Student: The target is a DUF5915 domain-containing protein from Actinomycetes.

Target sequence: MPHPFDVVRVVQNARREAGLDVSDRIALTIAVPEGISATIETHNAYIAHETLAKSIAVKDSLGDGYTGTVGDGHEIRVSVTKVD

Starting binder: SEYYLFALFPADDGLEVNLQFDPKKNKLMAFVSGGDLSEEEARKKAEDLAKKAGFVVSGGELNPPYLDEDFEKRFQEAAKKAKTAEEFLKLLAQ

Predicted complex (target, then binder):
């Protein structure tokens, strides 16, 4: 099972790649295999707090976004959009 | 296809409200955390907030007066606009 911190790390890397300030709030979209979505659902508040997300959408795929790995090499993709 | 959506907002008294929507079941739930609330007190607070905004609460599920096929999109757009849980719920209840 991938650790929720792995998800936070991928999102923080995506924030840096997007050129966001450390204090920017975001709308977060996470594309994951179905088996990983439970980790995000269980730890949603932790992930949102650590990444400054106002909202999180969890889905099965994204056409565009930042790709990272969690756990034992499971690939996920994230999209961050600055809000406010 | 989406698995689910979350949005987190501050509420009165330093509390936080987590709104969770499952688009496959058209199921909206609200959870309150913070303060020294018991699990039952937190659940009741979430229900009271939703009722004040115009939702009908049944079995822990929030039923908006206007649920349509675009509710998922309305959820995401409201999350961008709202700054508090009360504002978010009112936008969704429209």
């Amino acid at each position: 099972m991938p650790h929720p911190f792995d998800v936070v790390r991928v999102v923080q890397n995506a924030r840096r790649e997007a050129g966001l300030d450390v204090s920017d709030r975001i709308a977060l979209t996470i594309a994951v295999p179905e088996g990983i979505s439970a980790t995000i659902e269980t730890h949603n508040a932790y992930i949102a707090h650590e990444t400054l997300a106002k909202s999180i959408a969890v889905k099965d795929s994204l056409g565009d976004g930042y790709t990272g790995t969690v756990g034992d090499g499971h690939e996920i993709r994230v999209s961050v959009t600055k809000v406010d | 296809s989406e698995y689910y959506l979350f949005a987190l907002f501050p509420a009165d008294d330093g509390l936080e409200v987590n709104l969770q929507f499952d688009p496959k079941k058209n199921k909206l739930m609200a959870f309150v955390s913070g303060g020294d609330l018991s699990e039952e007190e937190a659940r009741k607070k979430a229900e009271d907030l939703a009722k004040k905004a115009g939702f009908v609460v049944s079995g822990g599920e929030l039923n908006p007066p206007y649920l349509d096929e675009d509710f998922e999109k309305r959820f995401q757009e409201a999350a961008k606009k709202a700054k508090t849980a009360e504002e978010f719920l009112k936008l969704l209840a429209q």

All structures and binding outcomes here are computed predictions, not measurements.

The first step makes E2R and A7Q. Binder Glu2 forms a salt bridge with target Lys59, while Ala7 grazes target Lys54 and Ser55. Gain or loss?

Tutor: A large predicted loss, with no reliable pose. Arginine may repel Lys59, though either change could be responsible.

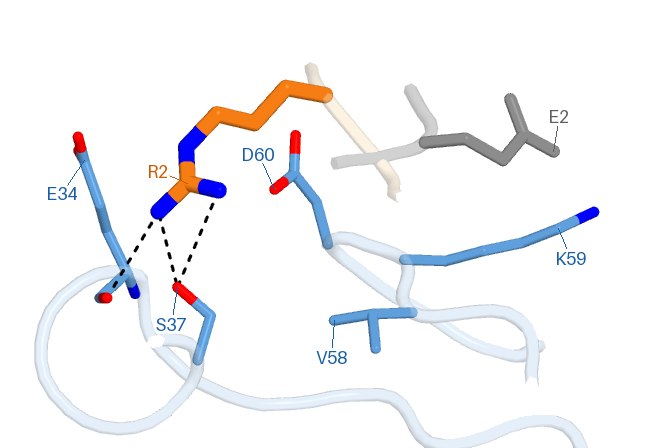
E2R near target Val58, Lys59 and Asp60, with the old side chain gray, the new one orange and target residues blue. Each close-up shows one of several predicted models, with close polar atoms joined by dashes; the text goes by what most predictions agree on, which may be fewer bonds.

Student: Binder Glu16 hydrogen-bonds to target His49, and Lys80's backbone to target Lys54. Do E16Q and K80R make a better binder?

Tutor: A far poorer one, as modelled. Both changes are conservative, but without a dependable pose the cause is unclear.

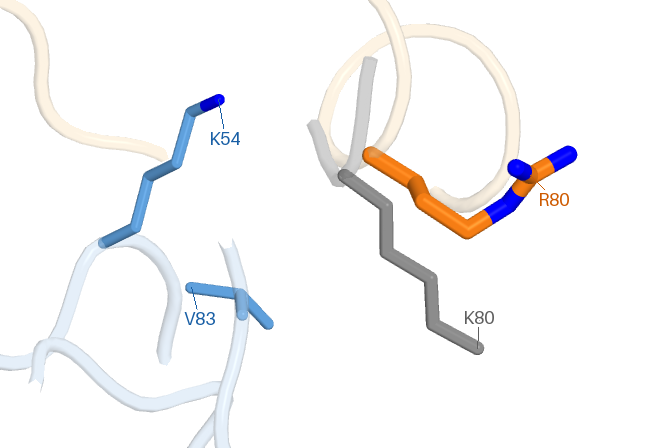
K80R near target Lys54 and Val83.

Student: Next are Y4F and A7W, on the binder's first strand. Tyr4 hydrogen-bonds to the backbone of target Ser37 and Glu41, and Ala7 has little contact. Weaker or stronger?

Tutor: Predicted binding weakens sharply, and placement is uncertain. Phenylalanine lacks the bonding hydroxyl, and tryptophan may crowd the strand.

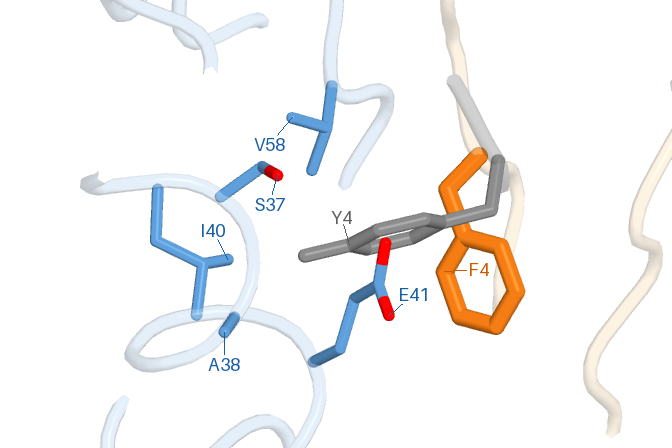
Y4F near target Ser37, Glu41 and Val58.

Student: What about Y3K and Q20P? Binder Tyr3 lies along target Val58 to Asp60 and bonds to the Val32 and Glu34 backbone; Gln20 brushes target Asn44.

Tutor: A large computed loss, without a trustworthy pose. Proline in the binder's second strand could disrupt its sheet, obscuring lysine's effect.

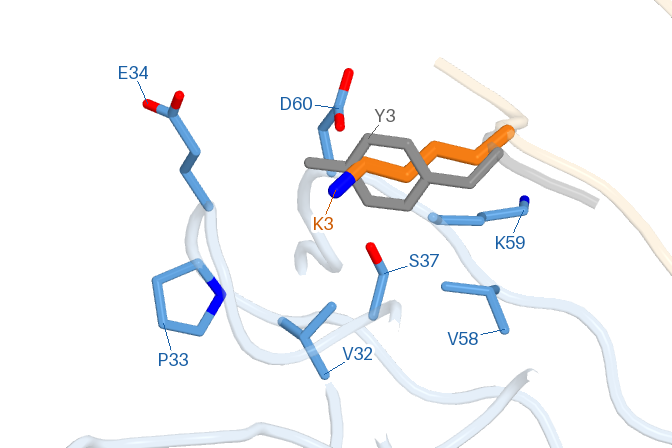
Y3K near target Val32, Glu34 and Asp60.

Student: Y3F changes that same tyrosine, alongside A82L, where the binder's backbone bonds to target Lys54. Better than the baseline?

Tutor: Poorer, by prediction. Leu82 keeps its bond, but Phe3 touches only target Lys59, and binder Tyr4 loses target Ser37. The hydroxyl may have held the ring in place.

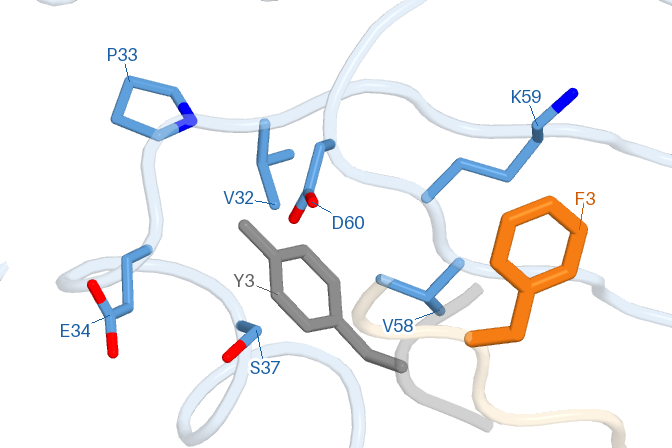
Y3F near target Val32, Glu34 and Lys59.

Student: Binder Leu5 rests against target Ala57. Does L5W, with A82I at that Lys54 contact, weaken or strengthen binding?

Tutor: It weakens greatly in the model, which finds no convincing pose. Tryptophan may be too bulky, or branched isoleucine may strain the loop.

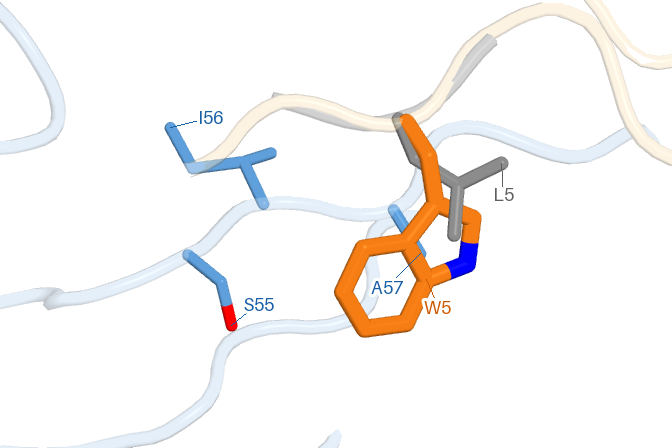
L5W near target Ser55, Ile56 and Ala57.

Student: Now F6R and L8Y. Binder Phe6 contacts target Glu41, Asn44 and Ile56; Leu8 contacts target Ala45, Ala48 and His49. Gain or loss?

Tutor: A predicted loss. Arg6 forms a salt bridge with Glu41 and Tyr8 bonds to Asn44, but binder Ser1 loses target Asp60. The new polar contacts may not repay the lost phenylalanine packing.

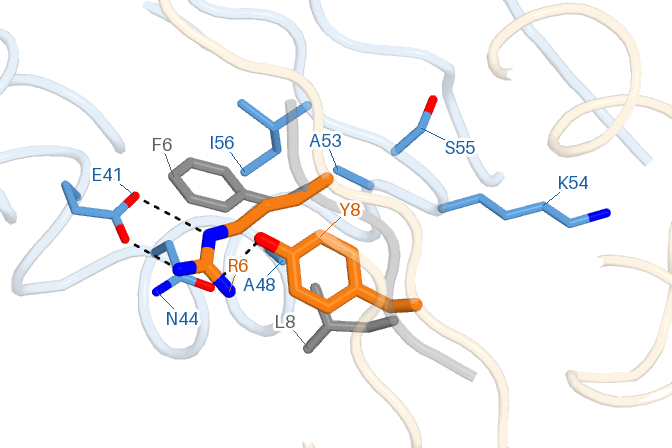
L8Y and F6R near target Glu41, Asn44, Ala48 and Ile56.

Student: Do A7N and A79E give a better binder? Binder Ala7 skims the target, and Ala79's backbone bonds to target Lys54.

Tutor: A much poorer one is predicted, with no settled pose. Glutamate might seem to suit Lys54, but perhaps one of these alanines needs to stay small.

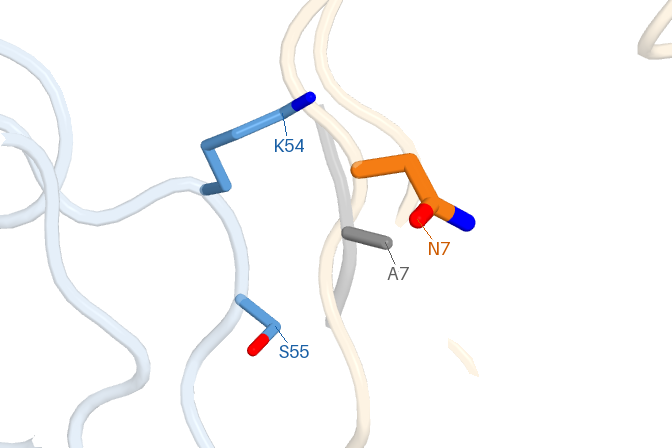
A7N near target Lys54 and Ser55.

Student: L5V and F6T shrink the binder residues against target Ala57 and Ile56. Weaker or stronger?

Tutor: Weaker, as computed. Both contacts survive, but Thr6 misses target Glu41, and binder Leu8 loses target His49. Threonine probably fills less of the space beside the target's helix.

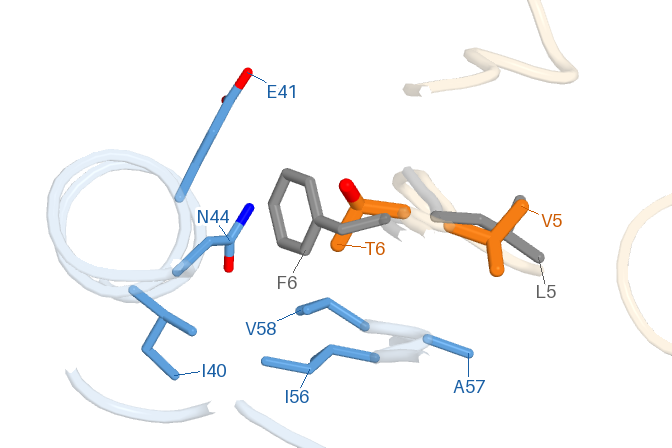
F6T and L5V near target Asn44, Ile56 and Ala57.

Student: L8Q replaces the leucine against target Ala45, Ala48 and His49. With it comes S58K, at a fourth-strand binder position without steady contact. Gain or loss?

Tutor: A large predicted gain, so both enter the baseline. Gln8 hydrogen-bonds to the backbone of Ala45 and His49, binder Phe6 reaches Ala45, and Tyr4 trades target Ser37 for Asn44. The amide plausibly anchors the strand to the helix, although binder Lys58, still without steady contact, could help indirectly.

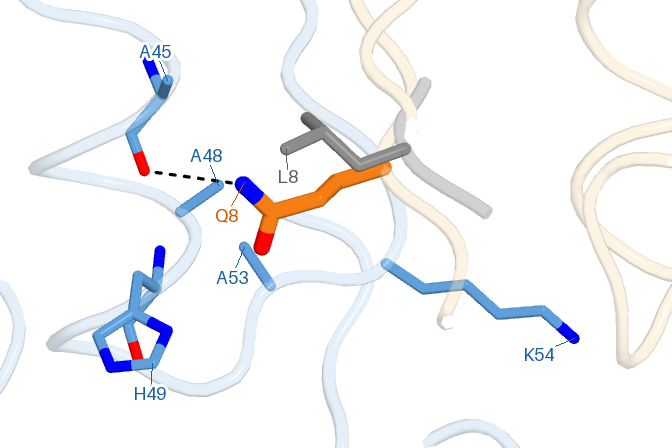
L8Q near target Ala45, Ala48 and His49.

Student: Are Y3H and F6L an improvement? Binder Tyr3 still bonds to the target's Val32 and Glu34 backbone, and Phe6 now covers target Asn44, Ala45, Ala48 and Ile56.

Tutor: No, the modelled binder is poorer. His3 exchanges those bonds for one to target Asp60, while Leu6 misses both alanines. Leucine may not reach far enough.

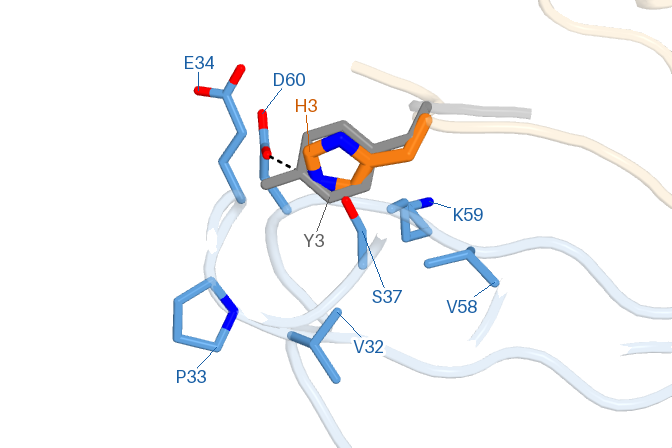
Y3H near target Val32, Glu34 and Asp60.

Student: Binder Phe9 leans on target Lys54, and Phe31 on target Ala45. Do F9Y and F31M weaken or strengthen binding?

Tutor: They weaken it greatly, by prediction. Both contacts fade, and binder Gln8 loses its bonds to the helix. The phenylalanines may help position it.

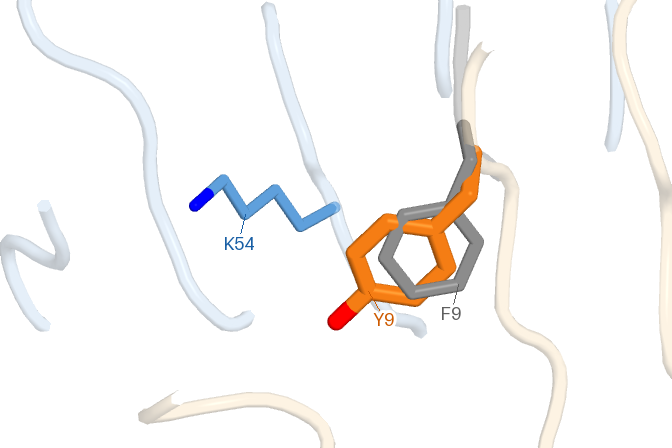
F9Y near target Lys54.

Student: Y3N replaces the broadly contacting tyrosine, and Q20N shortens a binder glutamine now bonded to target Glu41 and Asn44. Gain or loss?

Tutor: A predicted gain, and both are kept. Asn3 retains backbone pairing with target Val58 and bonds to Asp60, while Asn20 only brushes Asn44. Contacts don't explain this: many vanish, and histidine also reached Asp60.

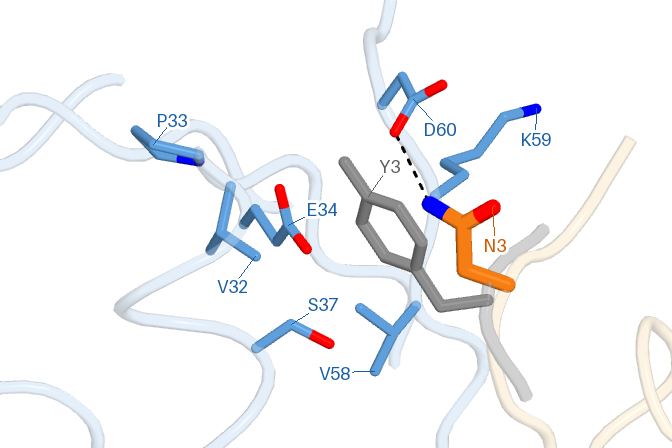
Y3N near target Val58, Lys59 and Asp60.

Student: Do F6Y and A82V beat that baseline? Binder Phe6 sits between the target's helix and Ile56, and Ala82's backbone bonds to target Lys54.

Tutor: No, they are predicted to be far poorer. Val82 keeps its bond, but binder Tyr6, Gln8 and Phe31 all lose target Ala45. The added hydroxyl may disturb a snug cluster.

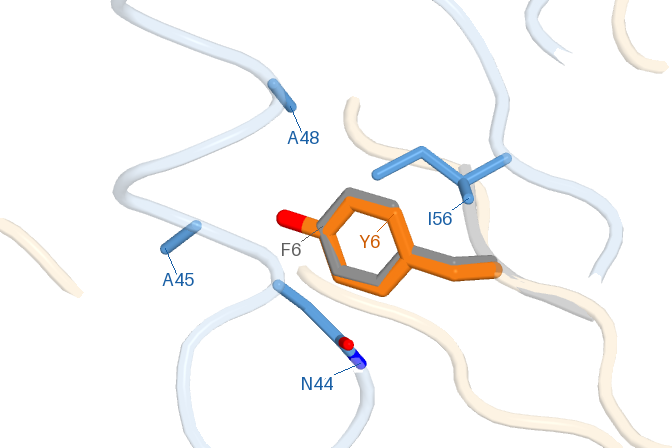
F6Y near target Asn44, Ala45, Ala48 and Ile56.

Student: F6V changes the same phenylalanine, and A79Y another backbone partner of target Lys54. Weaker or stronger?

Tutor: Much weaker in the model, with no credible pose. Valine could leave a gap, and tyrosine could crowd the binder's helix.

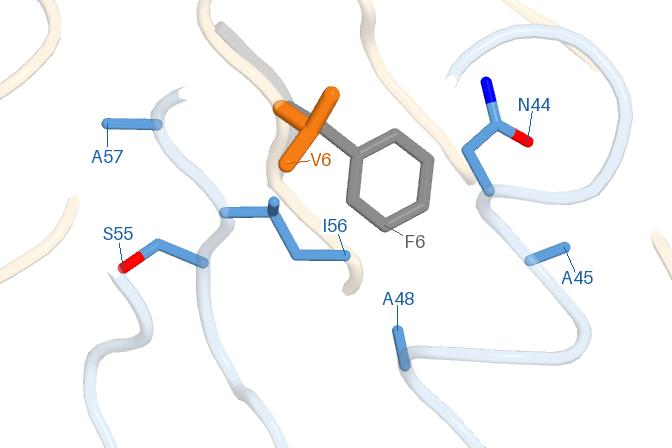
F6V laid onto the earlier design's pose, near target Asn44, Ala48 and Ile56.

Student: Now E2V and P23V, both in binder loops. Glu2 by now only skims target Ala57 to Lys59, and Pro23 has no steady contact. Gain or loss?

Tutor: A computed gain, and both join the baseline. Val2 settles against Lys59, perhaps along its hydrocarbon stem. Val23 makes no steady contact but might affect the fold.

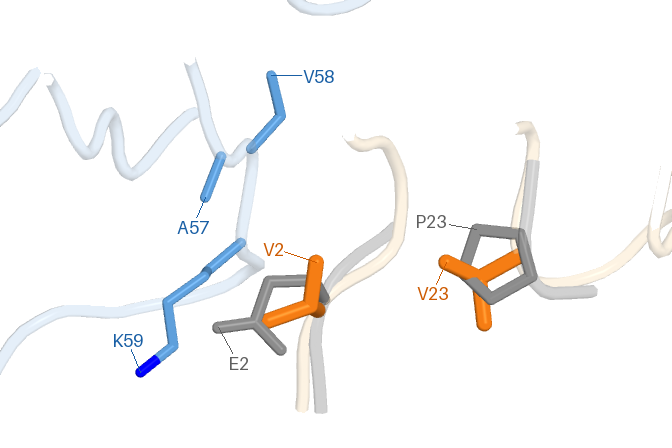
E2V and P23V, with target Ala57, Val58 and Lys59.

Student: Binder Ser1 grazes target Lys59 and Asp60, and Ser33 grazes target Ala45. Do S1D and S33R make a better binder?

Tutor: A poorer one is expected. Both remain marginal, while binder Gln8 loses Ala45 and Ala48, though it gains target His49. Arginine may nudge that cluster.

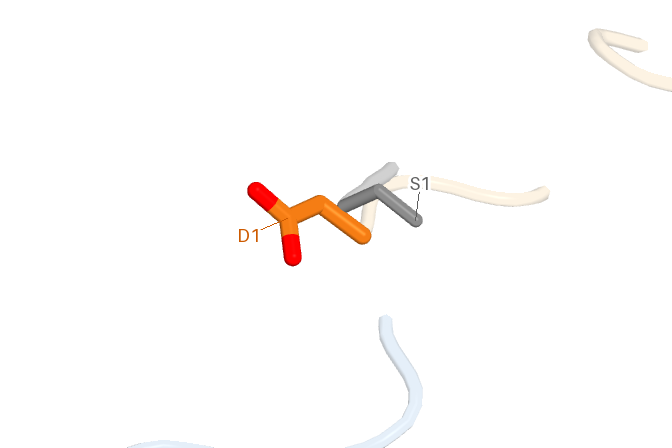
S1D, with no target residue close enough to be drawn.

Student: Binder Gln8 bonds to target Ala45's backbone, and Phe31 touches the same alanine. Do Q8F and F31Y weaken or strengthen binding?

Tutor: Predicted binding weakens. Phe8 contacts target Asn44, Ala45, Ala48 and Ile56, but the glutamine's side-chain bond is gone. Binder Phe6 loses both alanines and Tyr31 loses contact, suggesting the rings compete for space.

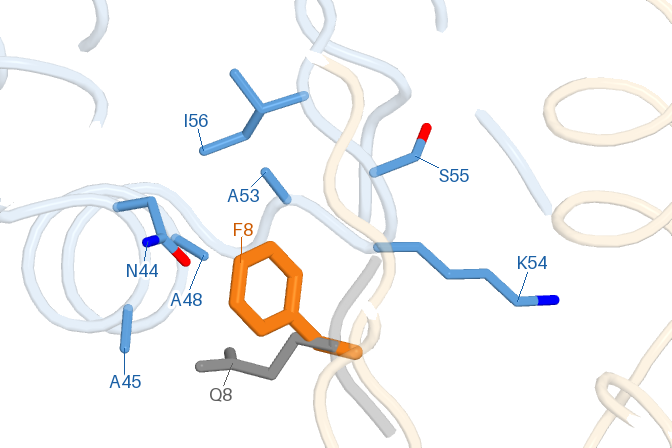
Q8F near target Asn44, Ala45, Ala48 and Ile56.

Student: Which design is best overall?

Tutor: The one carrying E2V, Y3N, L8Q, Q20N, P23V and S58K. It has a confidently modelled interface and is predicted to bind far better than the start.

Final binder: SVNYLFAQFPADDGLEVNLNFDVKKNKLMAFVSGGDLSEEEARKKAEDLAKKAGFVVKGGELNPPYLDEDFEKRFQEAAKKAKTAEEFLKLLAQ

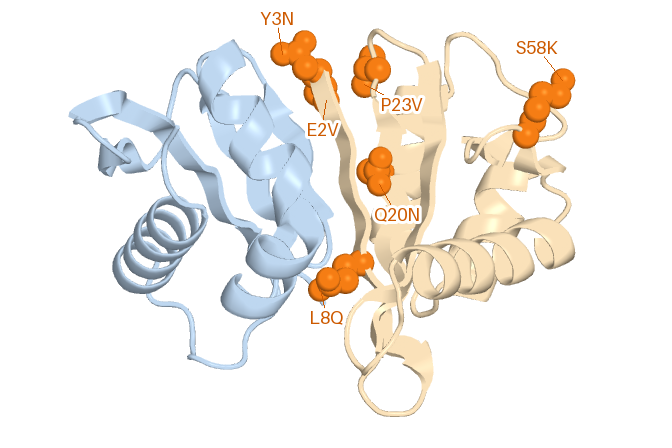
The final complex, with the target pale blue, the binder pale orange and side chains that differ from the start as orange spheres.

Student: What does this target want from a binder?

Tutor: The predictions favor a strand whose backbone pairs with target Lys54, Ile56 and Val58. Along it, they favor valine at binder position 2 against target Lys59, asparagine at 3 for Asp60, tyrosine at 4 for Glu41 and Asn44, and leucine at 5 over Ala57.

Against the target's helix around Ala45 and Ala48, they favor plain phenyl rings at binder positions 6 and 31, and a hydrogen-bonding glutamine at 8. Binder Glu16 holds target His49, while the backbone at 79, 80 and 82 holds Lys54.

Changes always came in pairs, so single preferences are inferences. Still, the predictions argue against replacing binder Phe6, putting a ring at 8, enlarging Ala7, Ala79 or Ala82, or loosening the cluster around target Ala45.